The starting design was an antibody Fv that sat across a helix and the neighbouring strands of a type II toxin-antitoxin system RelE/ParE family toxin from Alphaproteobacteria. All structures and binding effects described here were computed rather than measured.

Target sequence: MSEVVFTATASRQWVKLAPQLRKRIGAKLEAFAQTGRGDIKKLKGQDGARLRVGDYRVIFYQESGDIVVVAVGHRRDIYD

Starting design: VH: QVQLVQSGAEVKKPGSSVKVSCKASGGKFRFHEFHWVRQAPGQGLEYLGYILPDFDFINYNEKFKGRVTITADKSTSTAYMELSSLRSEDTAVYYCARTDFLYKFGFSLYWGQGTMVTVSS VL: DVVMTQSPLSLPVTLGQPASISCRSSQSLVYDGVQNGLYWFQQRPGQSPRRLIYKVSNRASGVPDRFSGSGSGTDFTLKISRVEAEDVGVYYCMQGLEDLLTFGQGTKLEIK

Predicted starting complex, target first:
């Protein structure tokens, strides 16, 4: 079973999200960790991926069976 | 176990530049932020900026007016800080510090040994 | 910027006695009670800073249990239950809530 861990950058971004958004995004992250399913798109030129949750994006990598979240935020702020 | 080894002490003239290196060993370079902090003699800690190498996320303390440049070389697991247009006020010990994951959220810092930079004419 | 304010800035303590250092932030560092952006570092004479306390109250590996951190919101405290000679140095609080870190001014602990 995959664990979800956050980098220092992602942790700072996470705690600043509204509580309702953290709950919603957290549920989608946990569902992906448990099942491998979700609205996923691989990042171009990198071995990471993004999970889409409405207008929000979670940038992550998989390492040793864990999901390492490296960024989270609104699509206009995270990248594009 | 992570170890951060910085380059040796430097003596510089005003108006020149210095580039300090910080080599990480004993742990992953990936996913960790490298922060730079300085300490003038008898003074507290002053923050310069950081880099997250894998994504080139970089941010600087505005106080340094574009004089600071932070870079990294992933192939050598080394972070760099360059400070240009040196003044006597820039005389300080320069530290690198790397983040570490905590189990769920948050981070801690591992500090390098420091690099003394002396700016004198 | 998040401003970190320590008191006292100088703390002479008798060996074996308790010591207490206060740190106040200009904005709350505690969210949802789960993650905290407040850290403590110890800098012994002639050395680089070392980890002491992370997330308000958690001791870093190798830190004696005589060190404890507490606090919430904007008001935080580092305590040493029984000061030993090796505890001499400067103690810094730091916020890690923002990506640009900020430090308190430091508290110099000395044995009187």
């Amino acid at each position: 079973m995959s664990e979800v861990v956050f980098t220092a950058t992602a942790s700072r971004q996470w705690v600043k999200l509204a509580p309702q958004l953290r709950k919603r995004i957290g549920a989608k992250l946990e569902a992906f960790a448990q099942t491998g399913r979700g609205d996923i798109k691989k990042l171009k030129g990198q071995d990471g991926a993004r999970l889409r949750v409405g207008d929000y994006r979670v940038i992550f990598y998989q390492e040793s069976g864990d999901i390492v979240v490296v960024a989270v935020g609104h699509r206009r702020d995270i990248y594009d | 176990q992570v170890q951060l080894v910085q380059s040796g002490a430097e003596v510089k003239k005003p108006g020149s530049s210095v580039k300090v290196s910080c080599k990480a060993s004993g742990g992953k370079f990936r996913f960790h932020e490298f922060h730079w902090v300085r300490q003038a003699p008898g003074q507290g800690l002053e923050y310069l900026g950081y880099i997250l190498p894998d994504f080139d996320f970089i941010n600087y303390n505005e106080k340094f007016k574009g004089r600071v440049t932070i870079t990294a070389d992933k192939s050598t697991s080394t972070a760099y800080m360059e400070l240009s247009s040196l003044r006597s006020e820039d005389t300080a010990v320069y530290y690198c510090a790397r983040t570490d994951f905590l189990y769920k959220f948050g981070f801690s810092l591992y500090w390098g040994q420091g690099t003394m930079v002396t700016v004198s004419s | 910027d998040v401003v970190m304010t320590q008191s006292p800035l100088s703390l002479p303590v008798t060996l074996g006695q308790p010591a207490s250092i206060s740190c106040r932030s200009s904005q709350s560092l505690v969210y949802d009670g789960v993650q905290n952006g407040l850290y403590w570092f110890q800098q012994r004479p002639g050395q680089s800073p070392r980890r002491l306390i992370y997330k308000v109250s958690n001791r870093a590996s190798g830190v004696p249990d005589r060190f404890s951190g507490s606090g919430s919101g904007t008001d935080f405290t580092l305590k040493i239950s029984r000061v030993e000679a090796e505890d001499v140095g400067v103690y810094y609080c730091m916020q890690g809530l923002e990506d640009l870190l900020t430090f308190g001014q430091g508290t110099k602990l000395e044995i009187k």

Numbering is sequential along each chain, with H: and L: marking the heavy and light chains and target residues left unprefixed. H:Phe31 rested on the strands, while H:Lys28 and H:Arg30 formed salt bridges with Glu63. At the helix, H:Glu33 engaged Thr9 and Arg12, and the light chain reached Val15 and Lys16.

Trial 1 introduced H:Phe31Tyr and H:Tyr103Lys, and predicted binding was much weaker. H:Phe31 had packed against Tyr61, Glu63, Val68 and Val70, whereas H:Tyr103 only grazed Glu3. An added hydroxyl may have suited that largely nonpolar patch poorly, but the variant could not be placed reliably, and either mutation could have been responsible.

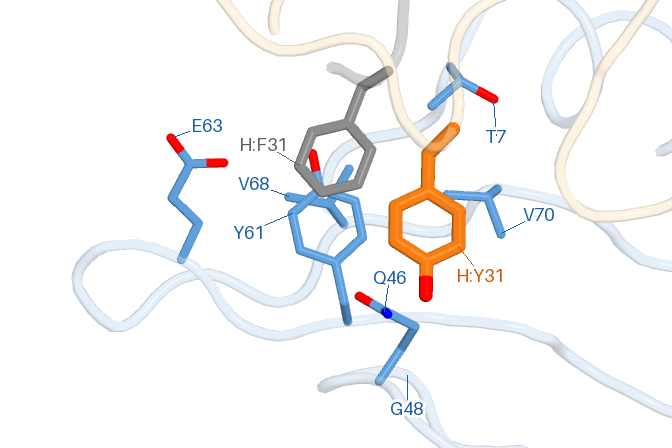
H:Phe31Tyr near Tyr61, Glu63, Val68 and Val70, with the old side chain gray, the new one orange and target residues blue. Each close-up shows one of several predicted models, with close polar atoms joined by dashes; the text follows the consensus of the predictions, so the two can differ.

In trial 2, H:Tyr103Val and H:Lys104Phe gave far weaker predicted binding than the start. H:Lys104 had shared a backbone hydrogen bond with Phe6. Phenylalanine retains those backbone groups, so a change in loop shape was one possible cause, though no dependable structure emerged to show it.

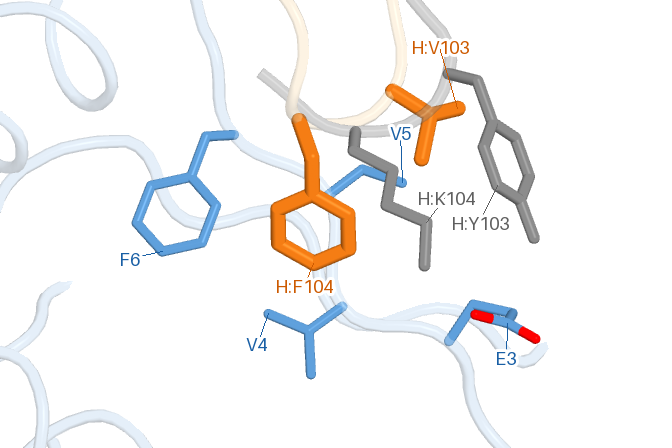
H:Tyr103Val and H:Lys104Phe, overlaid on the earlier pose, beside Glu3 through Phe6.

Trial 3 paired H:Arg30Phe with H:Glu33Asn and left predicted binding much weaker. The mutations removed the charges that had paired with Glu63 and Arg12, respectively. Lost charge complementarity was a plausible explanation, although the variant's placement was uncertain.

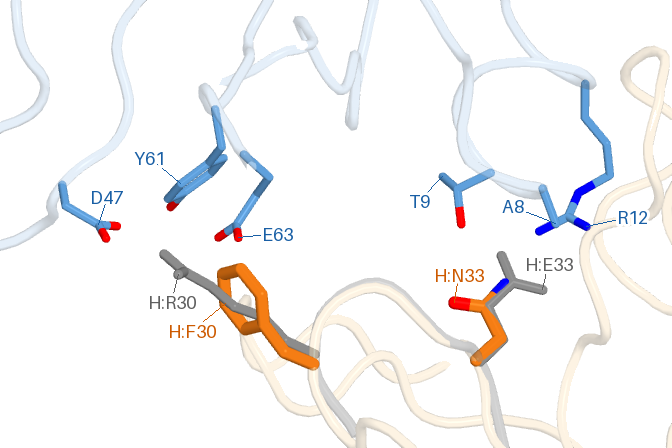
H:Arg30Phe and H:Glu33Asn, overlaid on the earlier pose, with Thr9, Arg12, Tyr61 and Glu63.

Trial 4 made the single mutation L:Asp99Leu, and predicted binding became stronger. Despite its complementary charge, the aspartate had hardly reached Arg12. Leucine packed against Thr9 and Arg12 and hydrogen-bonded to Arg12 through its backbone, suggesting that the arginine's aliphatic stem offered useful packing surface. H:Tyr50 also gained a hydrogen bond to Thr9, though some heavy-chain packing on the strands was lost. This became the best design so far.

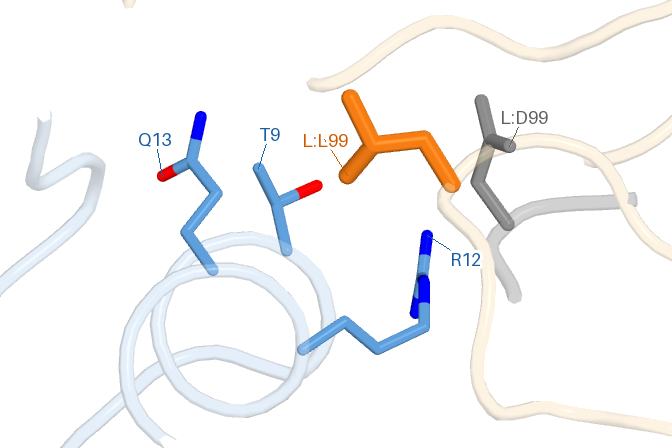
L:Asp99Leu beside Thr9, Arg12 and Gln13.

With H:Phe55Arg and H:Phe101Pro in trial 5, predicted binding was much stronger. H:Phe55 had lain against Leu43, Gln46, Ile59 and Val70; arginine kept the Gln46 contact and hydrogen-bonded to the backbone of Tyr79. At H:101, packing moved from Val5 to Thr7, and proline may have stiffened the loop. Meanwhile, H:Arg30 switched its salt bridge from Glu63 to Asp47 and engaged Tyr61. The contributions of the two mutations could not be separated, and both were carried forward.

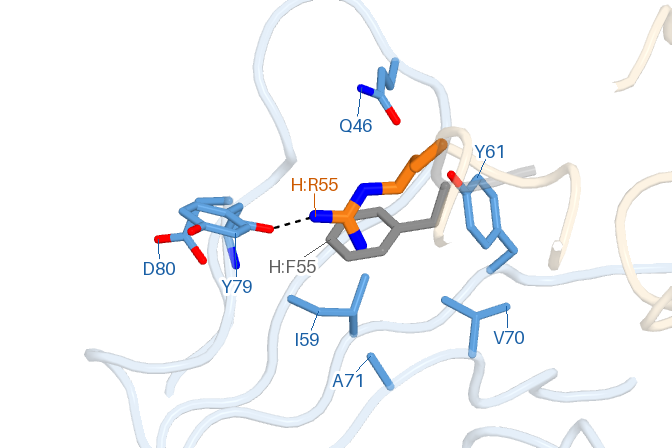
H:Phe55Arg with Gln46, Ile59, Val70 and Tyr79.

Trial 6 tested H:Arg55Lys with H:Pro101Asp, which made predicted binding far weaker than for the best design so far. Lysine contacted Gln46 and Tyr61 but lacked the bond to Tyr79, while aspartate gave up Thr7 without finding a lasting partner. Lysine's shorter reach, the loss of the proline ring, or both may have mattered.

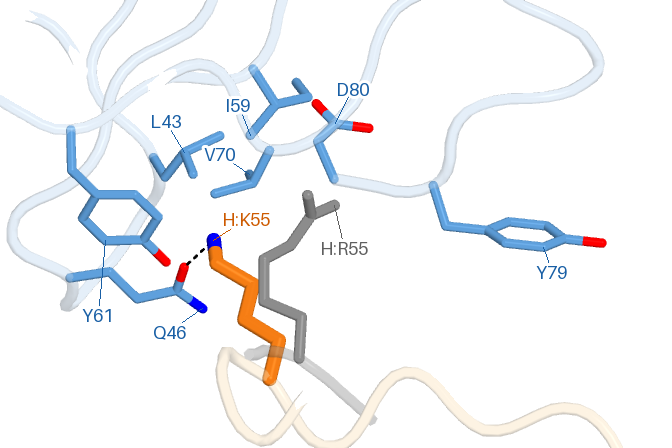
H:Arg55Lys with Gln46, Tyr61 and Tyr79.

H:Tyr50Ala and L:Asp32Asn, in trial 7, greatly weakened predicted binding. Alanine could not supply tyrosine's hydrogen bond to Thr9. Asparagine replaced a salt bridge to Arg22 with hydrogen bonds involving Val15, Leu17 and Arg22, and the antibody shifted on the target. The new bonds apparently did not make up for those lost.

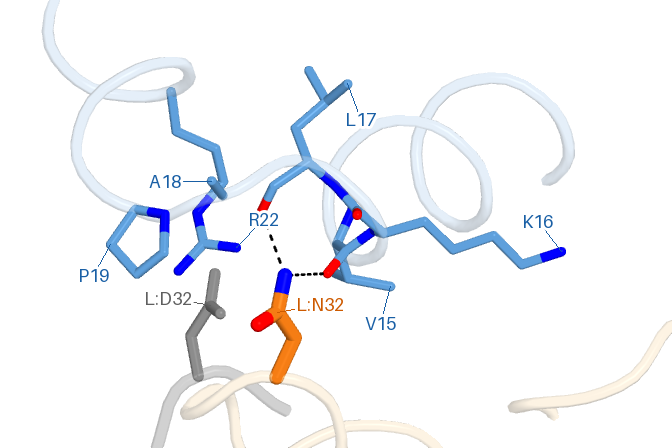
L:Asp32Asn near Val15, Leu17 and Arg22, with the old binder overlaid on the new pose.

Trial 8 introduced only H:Leu52Phe, and predicted binding was much weaker. Leucine had lightly brushed Thr7, Thr9 and Val70, and the variant yielded no trustworthy binding geometry. The larger, rigid ring probably did not fit: a residue with little contact does not necessarily have room to grow.

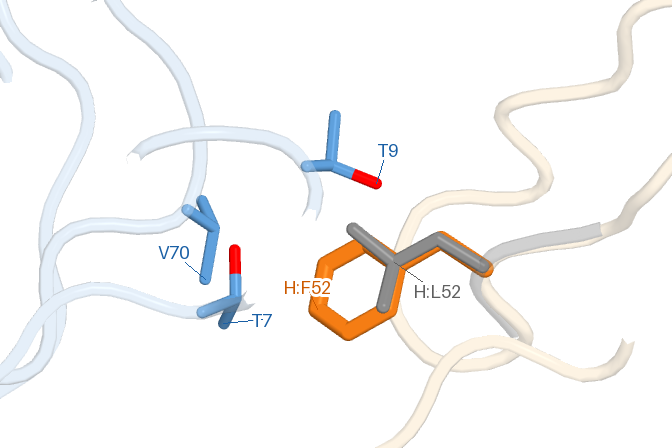
H:Leu52Phe, overlaid on the earlier pose, among Thr7, Thr9 and Val70.

In trial 9, H:Lys28Arg with H:Glu33Ile produced far weaker predicted binding. H:Glu33 had packed against Ala8 and Thr9, hydrogen-bonded to the backbone and side chain of Thr9, and paired with Arg12. Isoleucine cannot make those polar interactions, whereas arginine at least preserved the charge at H:28. As in trial 3, the complex could not be modelled with confidence, pointing to a need for the glutamate, although neither trial changed it alone.

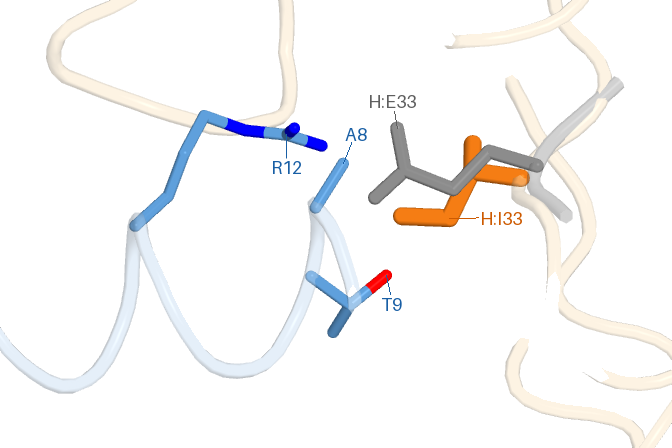
H:Glu33Ile, overlaid on the earlier pose, beside Ala8, Thr9 and Arg12.

Trial 10 combined H:Lys28Arg with L:Tyr31Phe, and predicted binding weakened sharply. Arginine did not reproduce lysine's salt bridge to Glu63, and phenylalanine only skimmed Val15, where tyrosine had packed. H:Phe105 lost its packing against Val15 too. Chemically conservative mutations thus seemed to loosen separate parts of the interface.

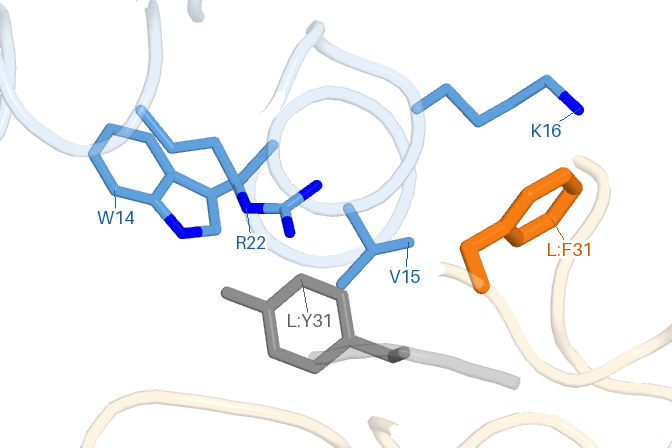
L:Tyr31Phe with Trp14, Val15, Lys16 and Arg22.

For trial 11, the mutations were H:Phe57Arg and H:Phe105Val, and the result was much weaker predicted binding. Arginine scarcely met Thr9, against which the ring of H:Phe57 had rested. Valine kept the Trp14 contact but exchanged Val15 for Phe6 and Ser11, while H:Lys28 and H:Arg30 changed partners. Lost aromatic packing at either site could have accounted for the decline.

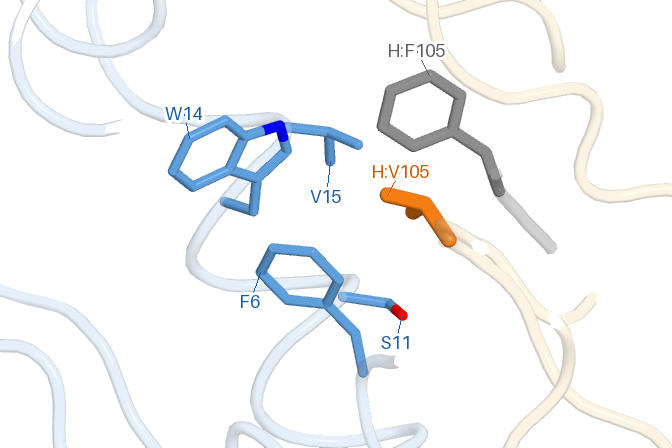
H:Phe105Val among Phe6, Ser11, Trp14 and Val15.

Trial 12 brought in H:Phe57Leu and L:Tyr31Asp, making predicted binding far weaker. Leucine made only glancing contact with Thr9, as did aspartate with Val15 and Arg22. New packing appeared elsewhere, including L:Val34 against Val15, but seemingly could not replace that of the two rings.

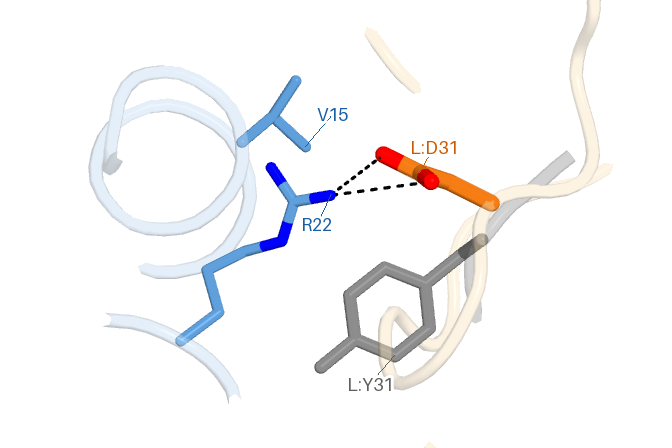
L:Tyr31Asp near Val15 and Arg22, with the old binder overlaid on the new pose.

Trial 13 applied H:Lys28Thr and H:Asp54Ala, and predicted binding was stronger than for the design kept since trial 5. Threonine gave up the salt bridge to Glu63, and alanine gave up packing and a hydrogen bond with Tyr61, so the direct contacts did not explain the gain. It may have arisen nearby, where H:Arg30 took over Glu63 and H:Leu52 settled against Thr7. Both mutations were retained.

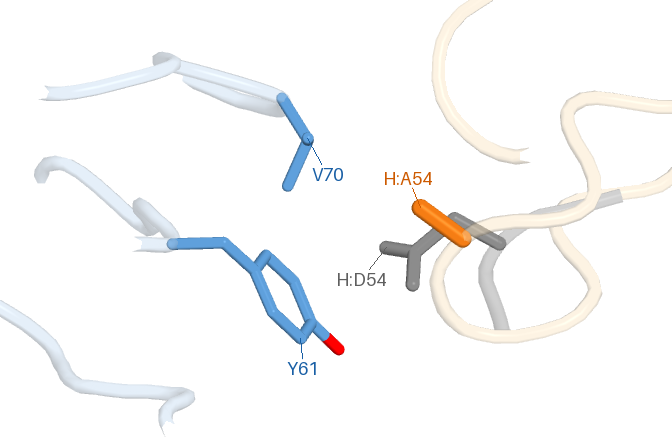
H:Asp54Ala beside Tyr61 and Val70.

In trial 14, H:Pro101Asn and L:Leu99Glu left predicted binding much weaker than for the best design so far. Asparagine lost proline's close fit against Thr7, and glutamate, like the original aspartate, hardly engaged Arg12. The hydrogen bond from H:Tyr50 to Thr9 also disappeared. This was consistent with packing being more useful than negative charge at L:99.

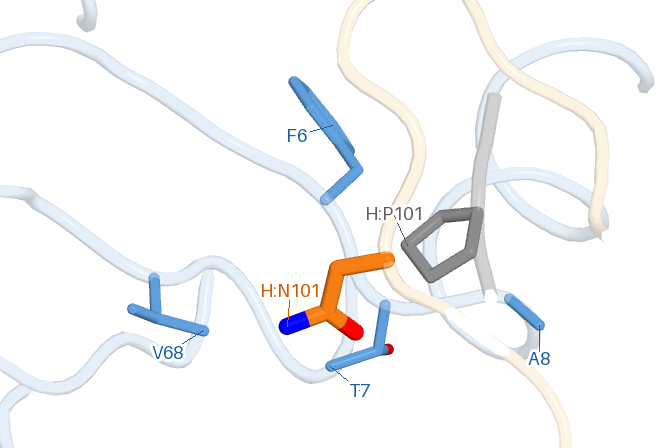
H:Pro101Asn with Phe6, Thr7, Ala8 and Val68.

Trial 15 joined H:Phe31Met to L:Leu99Tyr, and predicted binding was weaker. Methionine held Tyr61, Glu63 and Val68 but missed Thr7 and Val70. Tyrosine preserved the packing against Thr9 and Arg12 while exchanging the backbone hydrogen bond to Arg12 for a side-chain bond to Gln13. The surviving packing may explain why this setback was smaller than the others.

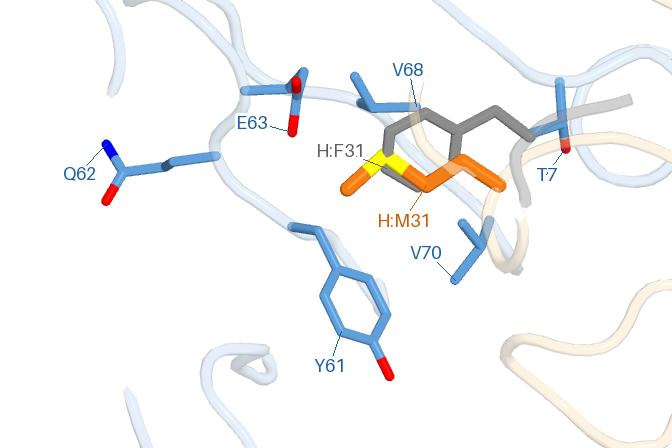
H:Phe31Met among Thr7, Tyr61, Glu63, Val68 and Val70.

The best design overall came from trial 13. It carried H:Lys28Thr, H:Asp54Ala, H:Phe55Arg, H:Phe101Pro and L:Asp99Leu, with a confidently modelled interface and much stronger predicted binding than the start.

Final design: VH: QVQLVQSGAEVKKPGSSVKVSCKASGGTFRFHEFHWVRQAPGQGLEYLGYILPARDFINYNEKFKGRVTITADKSTSTAYMELSSLRSEDTAVYYCARTDPLYKFGFSLYWGQGTMVTVSS VL: DVVMTQSPLSLPVTLGQPASISCRSSQSLVYDGVQNGLYWFQQRPGQSPRRLIYKVSNRASGVPDRFSGSGSGTDFTLKISRVEAEDVGVYYCMQGLELLLTFGQGTKLEIK

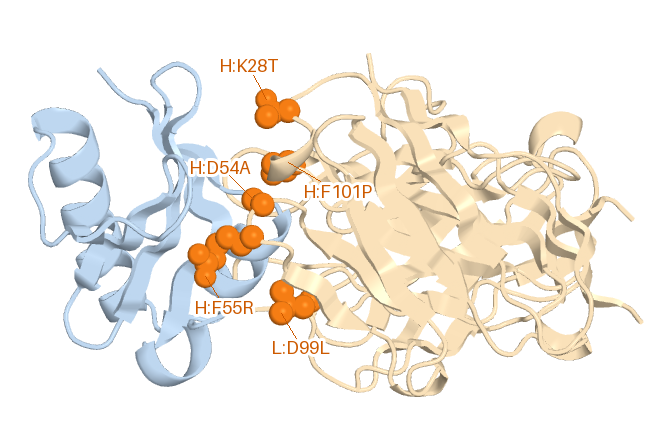
The final complex, with the target pale blue, the binder pale orange and side chains that differ from the start as orange spheres.

Against this target, the predictions favored close packing around Thr7, Ala8, Thr9 and Arg12, together with well-placed polar groups. Glutamate at H:33 and tyrosine at H:50 supplied hydrogen bonds to Thr9, while H:Leu52, H:Phe57, H:Thr99, H:Pro101, H:Phe107 and L:Leu99 supplied packing. Farther along, the preferred arrangement put L:Tyr31 against Val15 and the acidic L:Glu98 and L:Asp32 opposite Lys16 and Arg22. On the strand side, it placed phenylalanine at H:31 over Tyr61, Val68 and Val70, arginine at H:30 between Asp47 and Glu63, and arginine at H:55, which finished against Ile59 and Tyr61. Small neutral side chains sufficed at H:28 and H:54.

The predictions argued against a bulky ring at H:52, an acid at L:99, removing the charges at H:30, H:33 or L:32, and replacing H:Pro101 or the aromatic residues facing Thr9, Val15 and Val68. Only H:52 and L:99 were tested by single mutations, so the other preferences rested on paired changes or modelled contacts and were less certain.